Engineer: The target is a bacterial HIRAN domain-containing protein, with this sequence: MNTMQYQPSRHIMDFHLAGFAYCDGLDVIEELRLGQAVQLVREEGNPHDPDAVAVLYKNTKIGYVPAQYNGLFSTLLYYGHGDILEARIQMVNLETHPERQFRVVVKVTDARGDVGA

The starting antibody Fv is: VH: QVQLVQSGAEVKKPGASVKVSCKAFGYTSLSYSIHWVRQAPGQGLEWVGWIFMLIVFENYAQKFQGRVTMTRDTSISTAYMELSRLRSDDTAVYYCARSRGNRVKDAIWGQGTMVTVSS VL: DIQMTQSPSSVSASVGDRVTIACRASESVGSYLNWYQQRPGKAPQLLIYAASKLASGVPSRFSGSGSGTDFTLTINSLQPEDFATYYCQQLNPPSITFGGGTKLEIK

A model of the two together, with the target as the first chain:
């Protein structure tokens, strides 16, 4: 019997990418398009924020989850639950202030059963 | 043949402003930064700031905050540096340098623009 | 601001010599350090980026080493065209700063 169950992804948070200017995103700027996947990675050695969560495009750090939002992701990643998170570029606006040029959306796997039935 | 060509030498009085241009040739992408670096006669190099061509982004050295403005005209692949309220110690050669990304890994330099500030 | 201290301020050497130039940062810059060569009357040229990587077209007699706060540029078997001034530059935002320069003169 095949018991595989579809598990939907639900929106959990979105934010303006922080710190783009201090990272290497300009190296990949032409690839940073709507819908592109990014990875959330804990930055345990960060001297400014022990809960810092970096945002990577492939192997390039492009910025951070803003500090006011990073606690949830830092905790989930610390305990090895990164596989339930899906992060993607939600918005690109290259004609505005650098701290508002990119938005990232994060979705989480919903492993609950069918509760609407 | 990628190259940067800067505007000609300028002589200014104290209190005036100067605007130096840096035009890029032979480059088909706007995915690069233009750094501005100056060198007073007989002195070392001093970073003034940088501007990215593809997106609205500029960053200035703290020493120049409030006196420098960097702009670009992407239709002619040209960056500008304007320095206001000039003083005699602003006398220097001003260089533009192109780099990809925000950590200089491949640099092409303009020929330099001499700015002389004297009464 | 991150202060860059470069030493020596000048050095005299002969063709064929091995020369070492040092650069020290007031706080860690990781590997975000470049080296430039500047001949009199010319714009600077990039030699080394990311502390140890040779820029395109730079001869293999140039090498860079170090990380954190202490960095070294080494020139093996000095050639006549190497007599110039050398600058380090740190690129760890929010600041970008140059060292004071090292003038390499023919003995």
């Amino acid at each position: 019997m095949n018991t595989m169950q579809y598990q939907p992804s639900r929106h959990i948070m979105d934010f303006h990418l922080a710190g783009f200017a201090y990272c290497d995103g300009l190296d990949v700027i032409e690839e940073l398009r709507l819908g592109q996947a990014v990875q959330l990675v804990r930055e345990e050695g960060n001297p400014h924020d022990p809960d810092a969560v970096a945002v990577l495009y492939k192997n390039t750090k492009i910025g951070y989850v803003p500090a006011q939002y990073n606690g949830l992701f830092s905790t989930l990643l610390y305990y090895g639950h990164g596989d339930i998170l899906e992060a993607r570029i939600q918005m690109v606006n290259l004609e505005t202030h650098p701290e508002r040029q990119f938005r990232v959306v994060v979705k989480v796997t919903d492993a609950r059963g069918d509760v609407g039935a | 043949q990628v190259q940067l060509v800067q505007s000609g030498a300028e002589v200014k009085k104290p209190g005036a402003s100067v605007k130096v241009s840096c035009k890029a040739f032979g480059y088909t992408s706007l995915s690069y930064s233009i750094h501005w670096v100056r060198q007073a006669p007989g002195q070392g190099l001093e970073w003034v700031g940088w501007i990215f061509m593809l997106i609205v982004f500029e960053n200035y050295a703290q020493k120049f905050q409030g006196r420098v403005t960097m702009t670009r005209d992407t239709s002619i692949s040209t960056a500008y540096m304007e320095l206001s309220r000039l003083r005699s110690d602003d006398t220097a050669v001003y260089y533009c340098a192109r780099s990809r990304g925000n950590r200089v890994k491949d640099a092409i330099w303009g020929q330099g623009t001499m700015v002389t500030v004297s009464s | 601001d991150i202060q860059m201290t470069q030493s020596p301020s000048s050095v005299s050497a002969s063709v064929g010599d091995r020369v070492t130039i040092a650069c020290r940062a007031s706080e860690s810059v990781g590997s975000y350090l470049n080296w430039y060569q500047q001949r009199p009357g010319k714009a600077p040229q990039l030699l080394i980026y990311a502390a140890s990587k040779l820029a395109s077209g730079v001869p293999s007699r140039f090498s860079g080493s170090g990380s954190g706060t202490d960095f070294t540029l080494t020139i093996n078997s000095l050639q006549p065209e190497d007599f110039a001034t050398y600058y380090c530059q740190q690129l760890n935002p929010p600041s970008i700063t140059f060292g004071g320069g090292t003038k390499l003169e023919i003995k």

Analyst: All structures and effects on binding here are computed predictions, and none has been measured.

Engineer: Numbering sequentially along the heavy (H:) and light (L:) chains, what does H:Val56Arg in CDR-H2 do?

Analyst: Predicted affinity is about the same, so the starting design remains the template. Both residues make a backbone-to-backbone hydrogen bond with target Leu94, rest against target Glu95 and hydrogen-bond through their backbone to target Gln101. Much of this depends on the main chain, which may be why such a different side chain is tolerated.

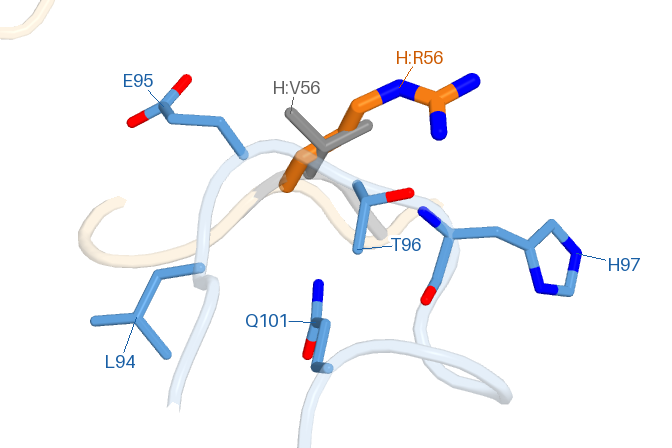
H:Val56Arg near target Leu94, Glu95 and Gln101, with the old side chain gray, the new one orange and target residues blue. Throughout, dashed lines are the polar contacts of just the one model drawn; the description keeps to bonds found in a majority of the models.

Engineer: What about an aromatic ring there, H:Val56Phe?

Analyst: Predicted binding is essentially unchanged, and valine stays. Phenylalanine keeps the backbone hydrogen bond to target Gln101 but loses the bond to target Leu94 and the packing against target Glu95. Those interactions appear dispensable in this setting.

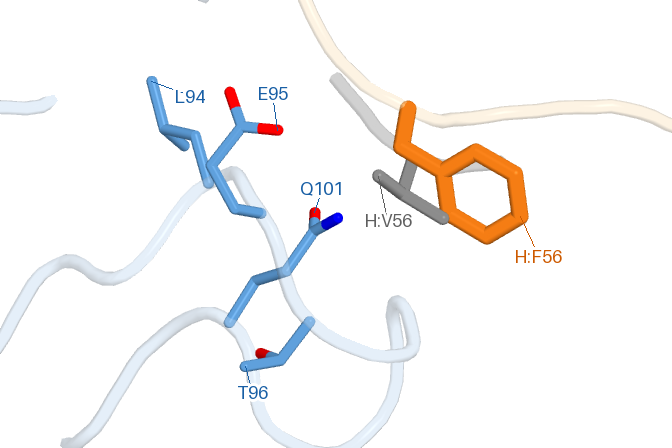
H:Val56Phe beside target Leu94, Glu95, Thr96 and Gln101.

Engineer: How does L:Pro94Val in CDR-L3 fare?

Analyst: Predicted affinity rises, and this variant becomes the template. Valine lies against target Tyr22, as proline does, while H:Val56 loses its hydrogen bond to target Leu94 and its contact with target Glu95. Replacing proline frees the loop's backbone, but the contacts do not explain the gain.

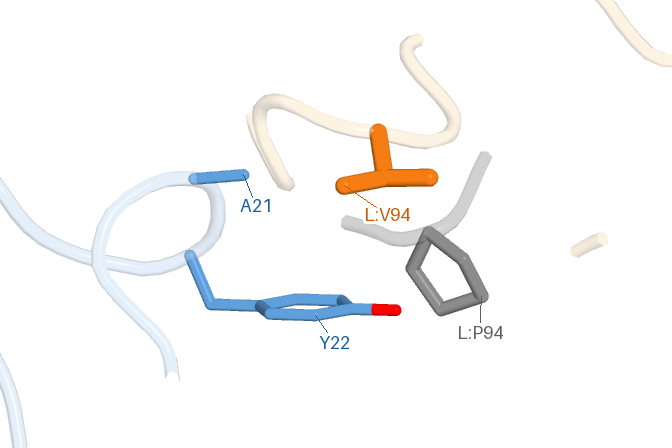
L:Pro94Val with target Ala21 and Tyr22.

Engineer: What happens with H:Ser31Lys in CDR-H1?

Analyst: It is predicted to weaken binding greatly, so serine is retained. The small serine sits against target Glu30, whereas the lysine variant cannot be placed reliably on the target. Lysine might seem a natural partner for glutamate, but its length may not fit a spot this close to the target's helix.

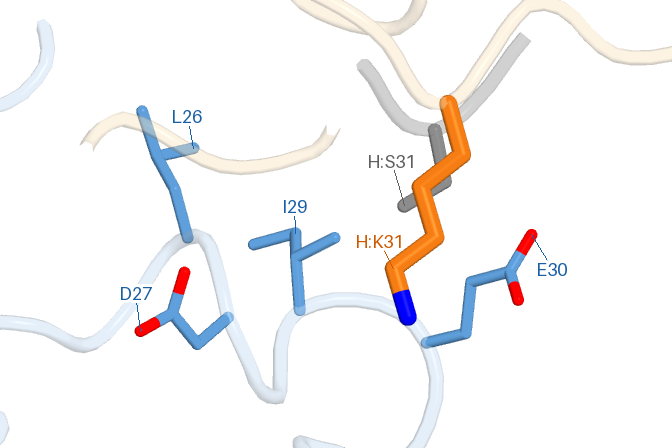
H:Ser31Lys alongside target Leu26, Asp27, Ile29 and Glu30.

Engineer: And H:Phe57Leu in CDR-H2?

Analyst: This is a better predicted binder, and the mutation is carried forward. Leucine touches the same nonpolar group as phenylalanine: target Phe20, Ala21, Leu26 and Pro98. Nearby, H:Ile55 gains contact with target Ile29, and H:Val56 recovers its interactions with target Leu94 and Glu95. A smaller hydrophobic side chain may cover the patch while letting the rest of the loop settle closer.

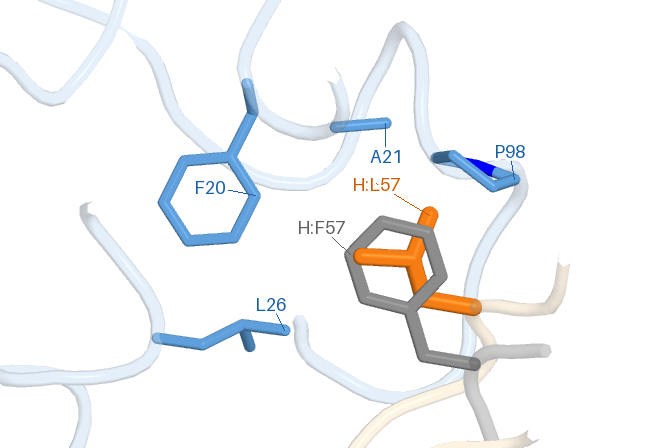
H:Phe57Leu among target Phe20, Ala21, Leu26 and Pro98.

Engineer: What does H:Arg100Lys do in CDR-H3?

Analyst: Predicted affinity holds about level, and the template keeps arginine. Either side chain only grazes target Asp27. With the positive charge conserved and so little contact, the swap probably changes little that the target encounters.

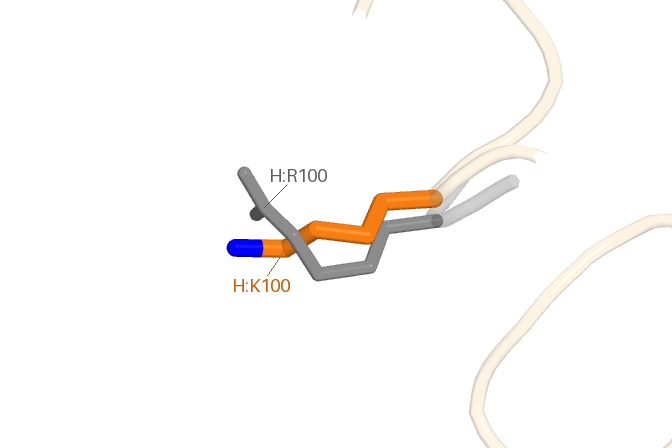
H:Arg100Lys, with no target residue close enough to be drawn.

Engineer: How about L:Pro93Leu in CDR-L3?

Analyst: That is predicted to destabilize the complex, so the template is unchanged. Both proline and leucine lean on target Tyr22, leaving no obvious explanation in the contacts. Leucine is larger and restrains the backbone less, but whether either property matters here is unclear.

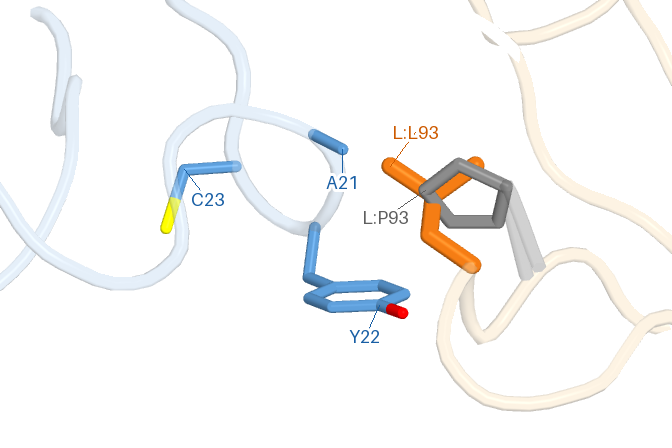
L:Pro93Leu near target Ala21, Tyr22 and Cys23.

Engineer: Back in CDR-H2, what comes of H:Phe52His?

Analyst: Predicted affinity is higher, and histidine joins the template. Phenylalanine contacts target Leu26 and Ile29, while histidine keeps only Leu26. H:Ile55 also changes partners, leaving target Leu26 and Ile29 for target Phe102. The smaller, more polar ring may allow a more favorable arrangement of the loop, so the benefit could lie partly with its neighbor.

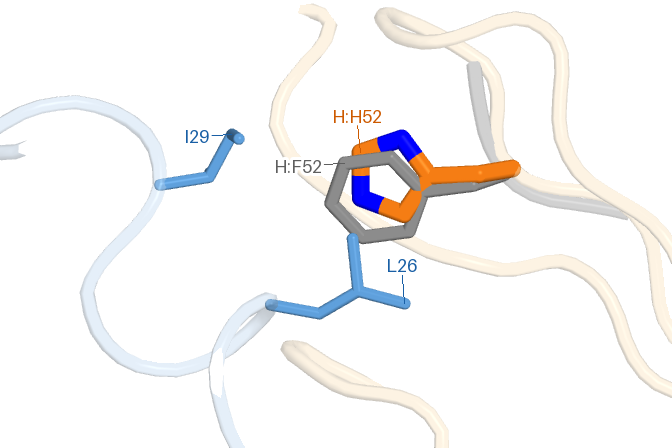
H:Phe52His next to target Leu26 and Ile29.

Engineer: What if H:Arg100Lys and L:Pro93Leu are now made together?

Analyst: The pair is predicted to strengthen binding, and both are kept. Where arginine only brushes target Leu26 and Asp27, H:Lys100 settles against Asp27, a suitable neighbor for a positive charge. L:Leu93 has no persistent target contact, giving up proline's contact with target Tyr22, and H:Ile55 gains target Phe20.

Neither mutation helps alone on the earlier template. They may cooperate, or H:His52 may have changed their surroundings, so neither can take the credit separately.

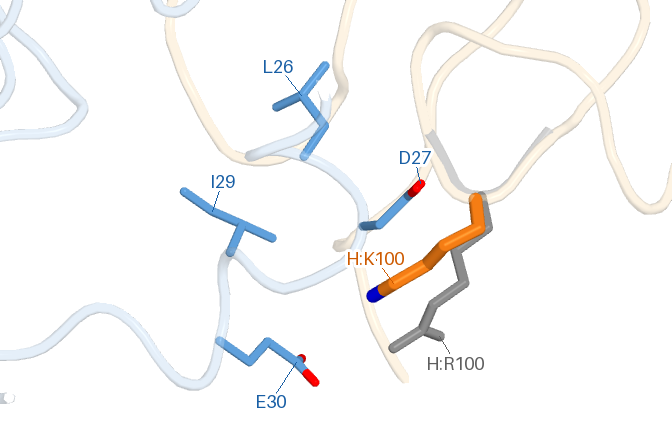
H:Arg100Lys with target Leu26, Asp27, Ile29 and Glu30.

Engineer: What is the effect of H:Gly101Asp in CDR-H3?

Analyst: Predicted affinity falls sharply, and glycine stays. Glycine lies just within reach of target Leu26 and Asp27, and the aspartate variant has no dependable bound structure. A new negative charge could repel Asp27, or the loop may need glycine's small size and flexibility.

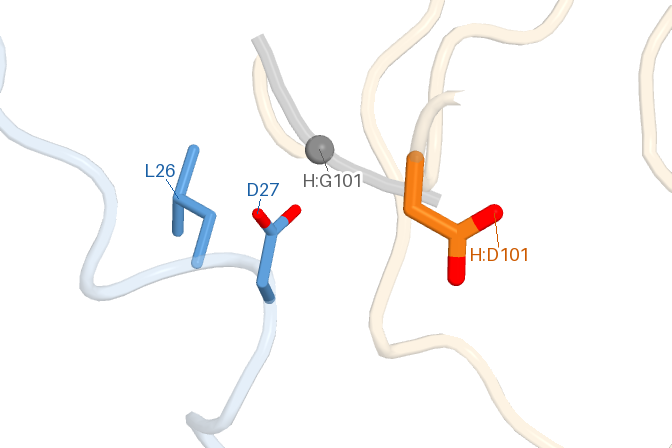
H:Gly101Asp, laid onto the template's pose, near target Leu26 and Asp27.

Engineer: And H:Ser33Met in CDR-H1 combined with H:Asn102Met in CDR-H3?

Analyst: The variant is a poorer predicted binder, and neither mutation is adopted. H:Met33 packs against target Leu26, which serine hardly reaches. H:Met102 keeps asparagine's contact with Leu26 but loses its hydrogen bonds to the backbone of target Ala21 and Cys23. The salt bridge from H:Lys105 to target Asp27 also disappears. The added nonpolar contact apparently fails to repay the lost polar ones, though this variant cannot separate the two mutations.

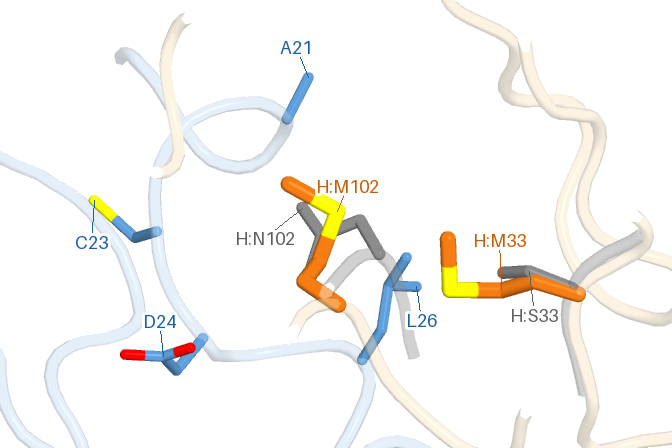
H:Ser33Met and H:Asn102Met with target Ala21, Cys23, Asp24 and Leu26.

Engineer: What about L:Val94Pro, which restores the starting residue in CDR-L3?

Analyst: It is predicted to stabilize the complex, so proline returns to the template. Valine by now makes only glancing contact with target Tyr22, whereas proline packs against it. The opposite swap is favored when proline occupies the preceding position. With L:Leu93 there, the loop may benefit from regaining a proline, although the heavy chain has changed too.

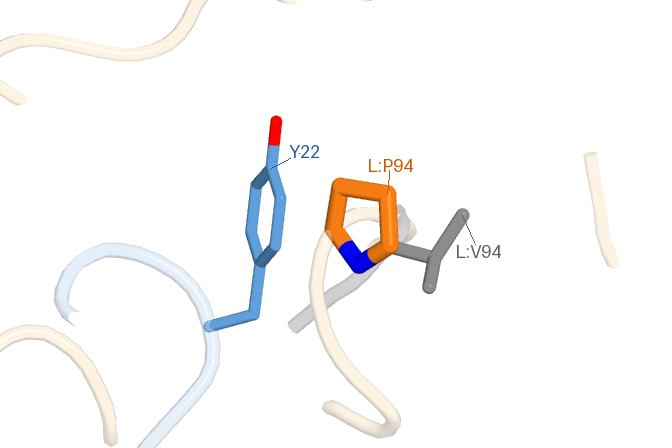
L:Val94Pro beside target Tyr22.

Engineer: How does H:His52Val in CDR-H2 do together with H:Arg103Tyr in CDR-H3?

Analyst: Predicted affinity is far lower, and the template stands. In the template, H:His52 rests on target Leu26 and H:Arg103 forms a salt bridge with target Asp24. The variant's position on the target is too uncertain to assign contacts. Tyrosine lacks arginine's charge and valine has less reach than histidine, so either or both could be responsible.

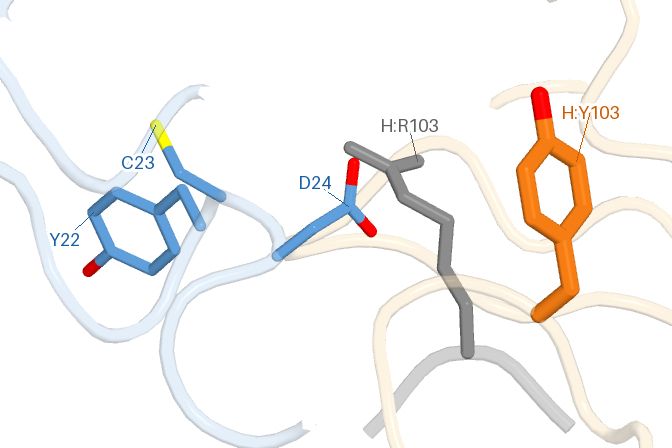
H:Arg103Tyr, laid onto the template's pose, near target Tyr22, Cys23 and Asp24.

Engineer: What does H:Ile55Lys do in CDR-H2?

Analyst: It is predicted to destabilize the complex severely, so isoleucine remains. Isoleucine nestles among target Phe20, Leu94, Gln101 and Phe102. Lysine keeps these partners, adds target Leu26 and hydrogen-bonds to Gln101, but H:Leu54 loses target Leu94 and H:Leu57 loses target Leu26. The likely cost is placing a charge in a mostly hydrophobic pocket and disturbing the adjacent packing, which the extra contacts seem unable to offset.

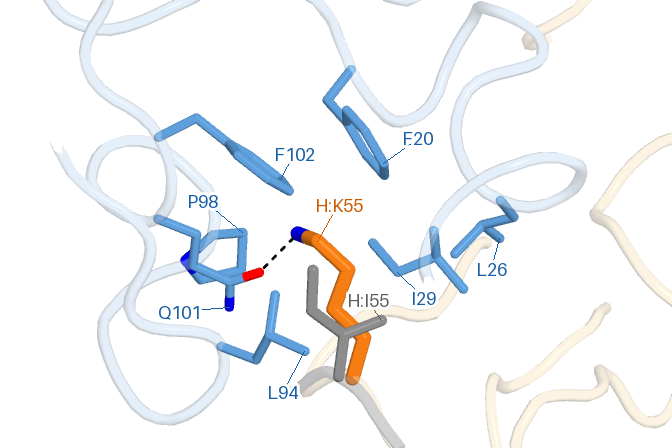
H:Ile55Lys among target Phe20, Leu26, Leu94, Gln101 and Phe102.

Engineer: And H:Val56Glu in CDR-H2 with L:Pro94Tyr in CDR-L3?

Analyst: Predicted affinity falls, and both mutations are left out. Glutamate preserves valine's backbone hydrogen bonds to target Leu94 and Gln101 and its contact with target Glu95. Tyrosine, like proline, meets target Tyr22. The contacts therefore do not account for the drop. Repulsion from Glu95 or a less constrained light-chain loop could contribute, but neither mutation is tested alone.

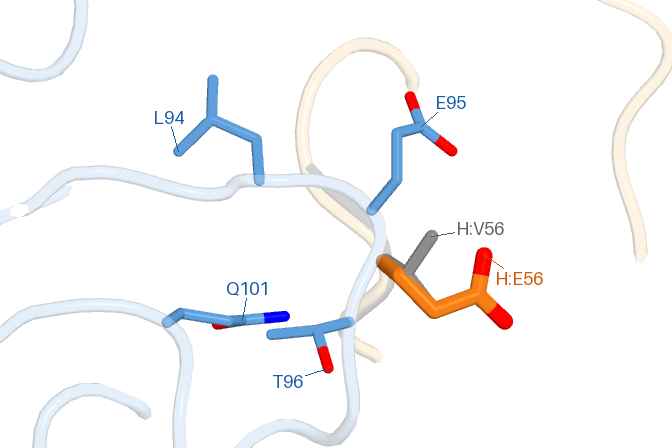
H:Val56Glu near target Leu94, Glu95, Thr96 and Gln101.

Engineer: What happens with H:Asn102Met by itself?

Analyst: It gives a much poorer predicted binder, and asparagine is retained. Methionine touches target Ala21 and Leu26 but cannot reproduce the amide's hydrogen bonds to the backbone of target Ala21 and Cys23. Both variants carrying this mutation lose those bonds and fare worse than their templates, suggesting that nonpolar contact is a weak substitute here.

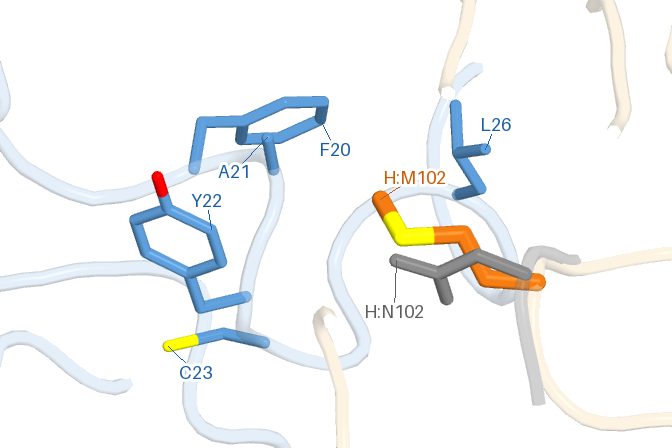
H:Asn102Met with target Phe20, Ala21, Tyr22, Cys23 and Leu26.

Engineer: Which design is best overall?

Analyst: It is the template carrying H:Phe52His, H:Phe57Leu, H:Arg100Lys and L:Pro93Leu, with L:Pro94 as at the start. Its predicted affinity is far higher than the starting design's, and its interface is modelled with confidence. Its sequence is: VH: QVQLVQSGAEVKKPGASVKVSCKAFGYTSLSYSIHWVRQAPGQGLEWVGWIHMLIVLENYAQKFQGRVTMTRDTSISTAYMELSRLRSDDTAVYYCARSKGNRVKDAIWGQGTMVTVSS VL: DIQMTQSPSSVSASVGDRVTIACRASESVGSYLNWYQQRPGKAPQLLIYAASKLASGVPSRFSGSGSGTDFTLTINSLQPEDFATYYCQQLNLPSITFGGGTKLEIK

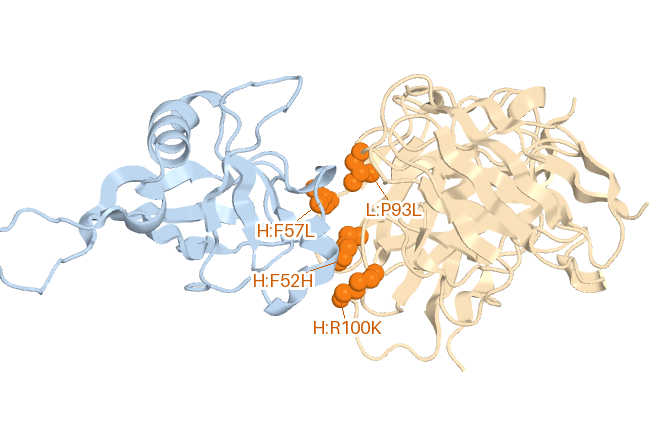
The whole final complex, with the target pale blue, the binder pale orange and the side chains that differ from the start as orange spheres.

Engineer: What does this target want from a binder?

Analyst: The predictions favor a largely hydrophobic CDR-H2 over the target's nonpolar patch. H:Ile55 sits against target Phe20, Leu94 and Phe102, while H:Leu57 covers target Phe20, Ala21, Leu26 and Pro98. H:Trp50 and H:His52 also meet target Leu26. Moderate size seems to suit this region, since H:Leu57 and H:His52 are each preferred to phenylalanine. H:Val56 bonds through its backbone and tolerates arginine or phenylalanine in the starting design.

Beside that patch, the predictions favor polar partners. The amide of H:Asn102 bonds to the target's backbone, and positive side chains face its acidic helix, with H:Arg103 at target Asp24 and both H:Lys100 and H:Lys105 at target Asp27. The small H:Ser29 and H:Ser31 meet target Glu30. In the final complex, L:Leu93 and L:Pro94 both lie against target Tyr22, and they are best judged together because the preference at each shifts with the template.

The predictions argue against lysine in place of H:Ile55 or H:Ser31, aspartate in place of H:Gly101, giving up the H:His52 ring and H:Arg103 charge together, and trading the hydrogen bonds of H:Asn102 for hydrophobic bulk.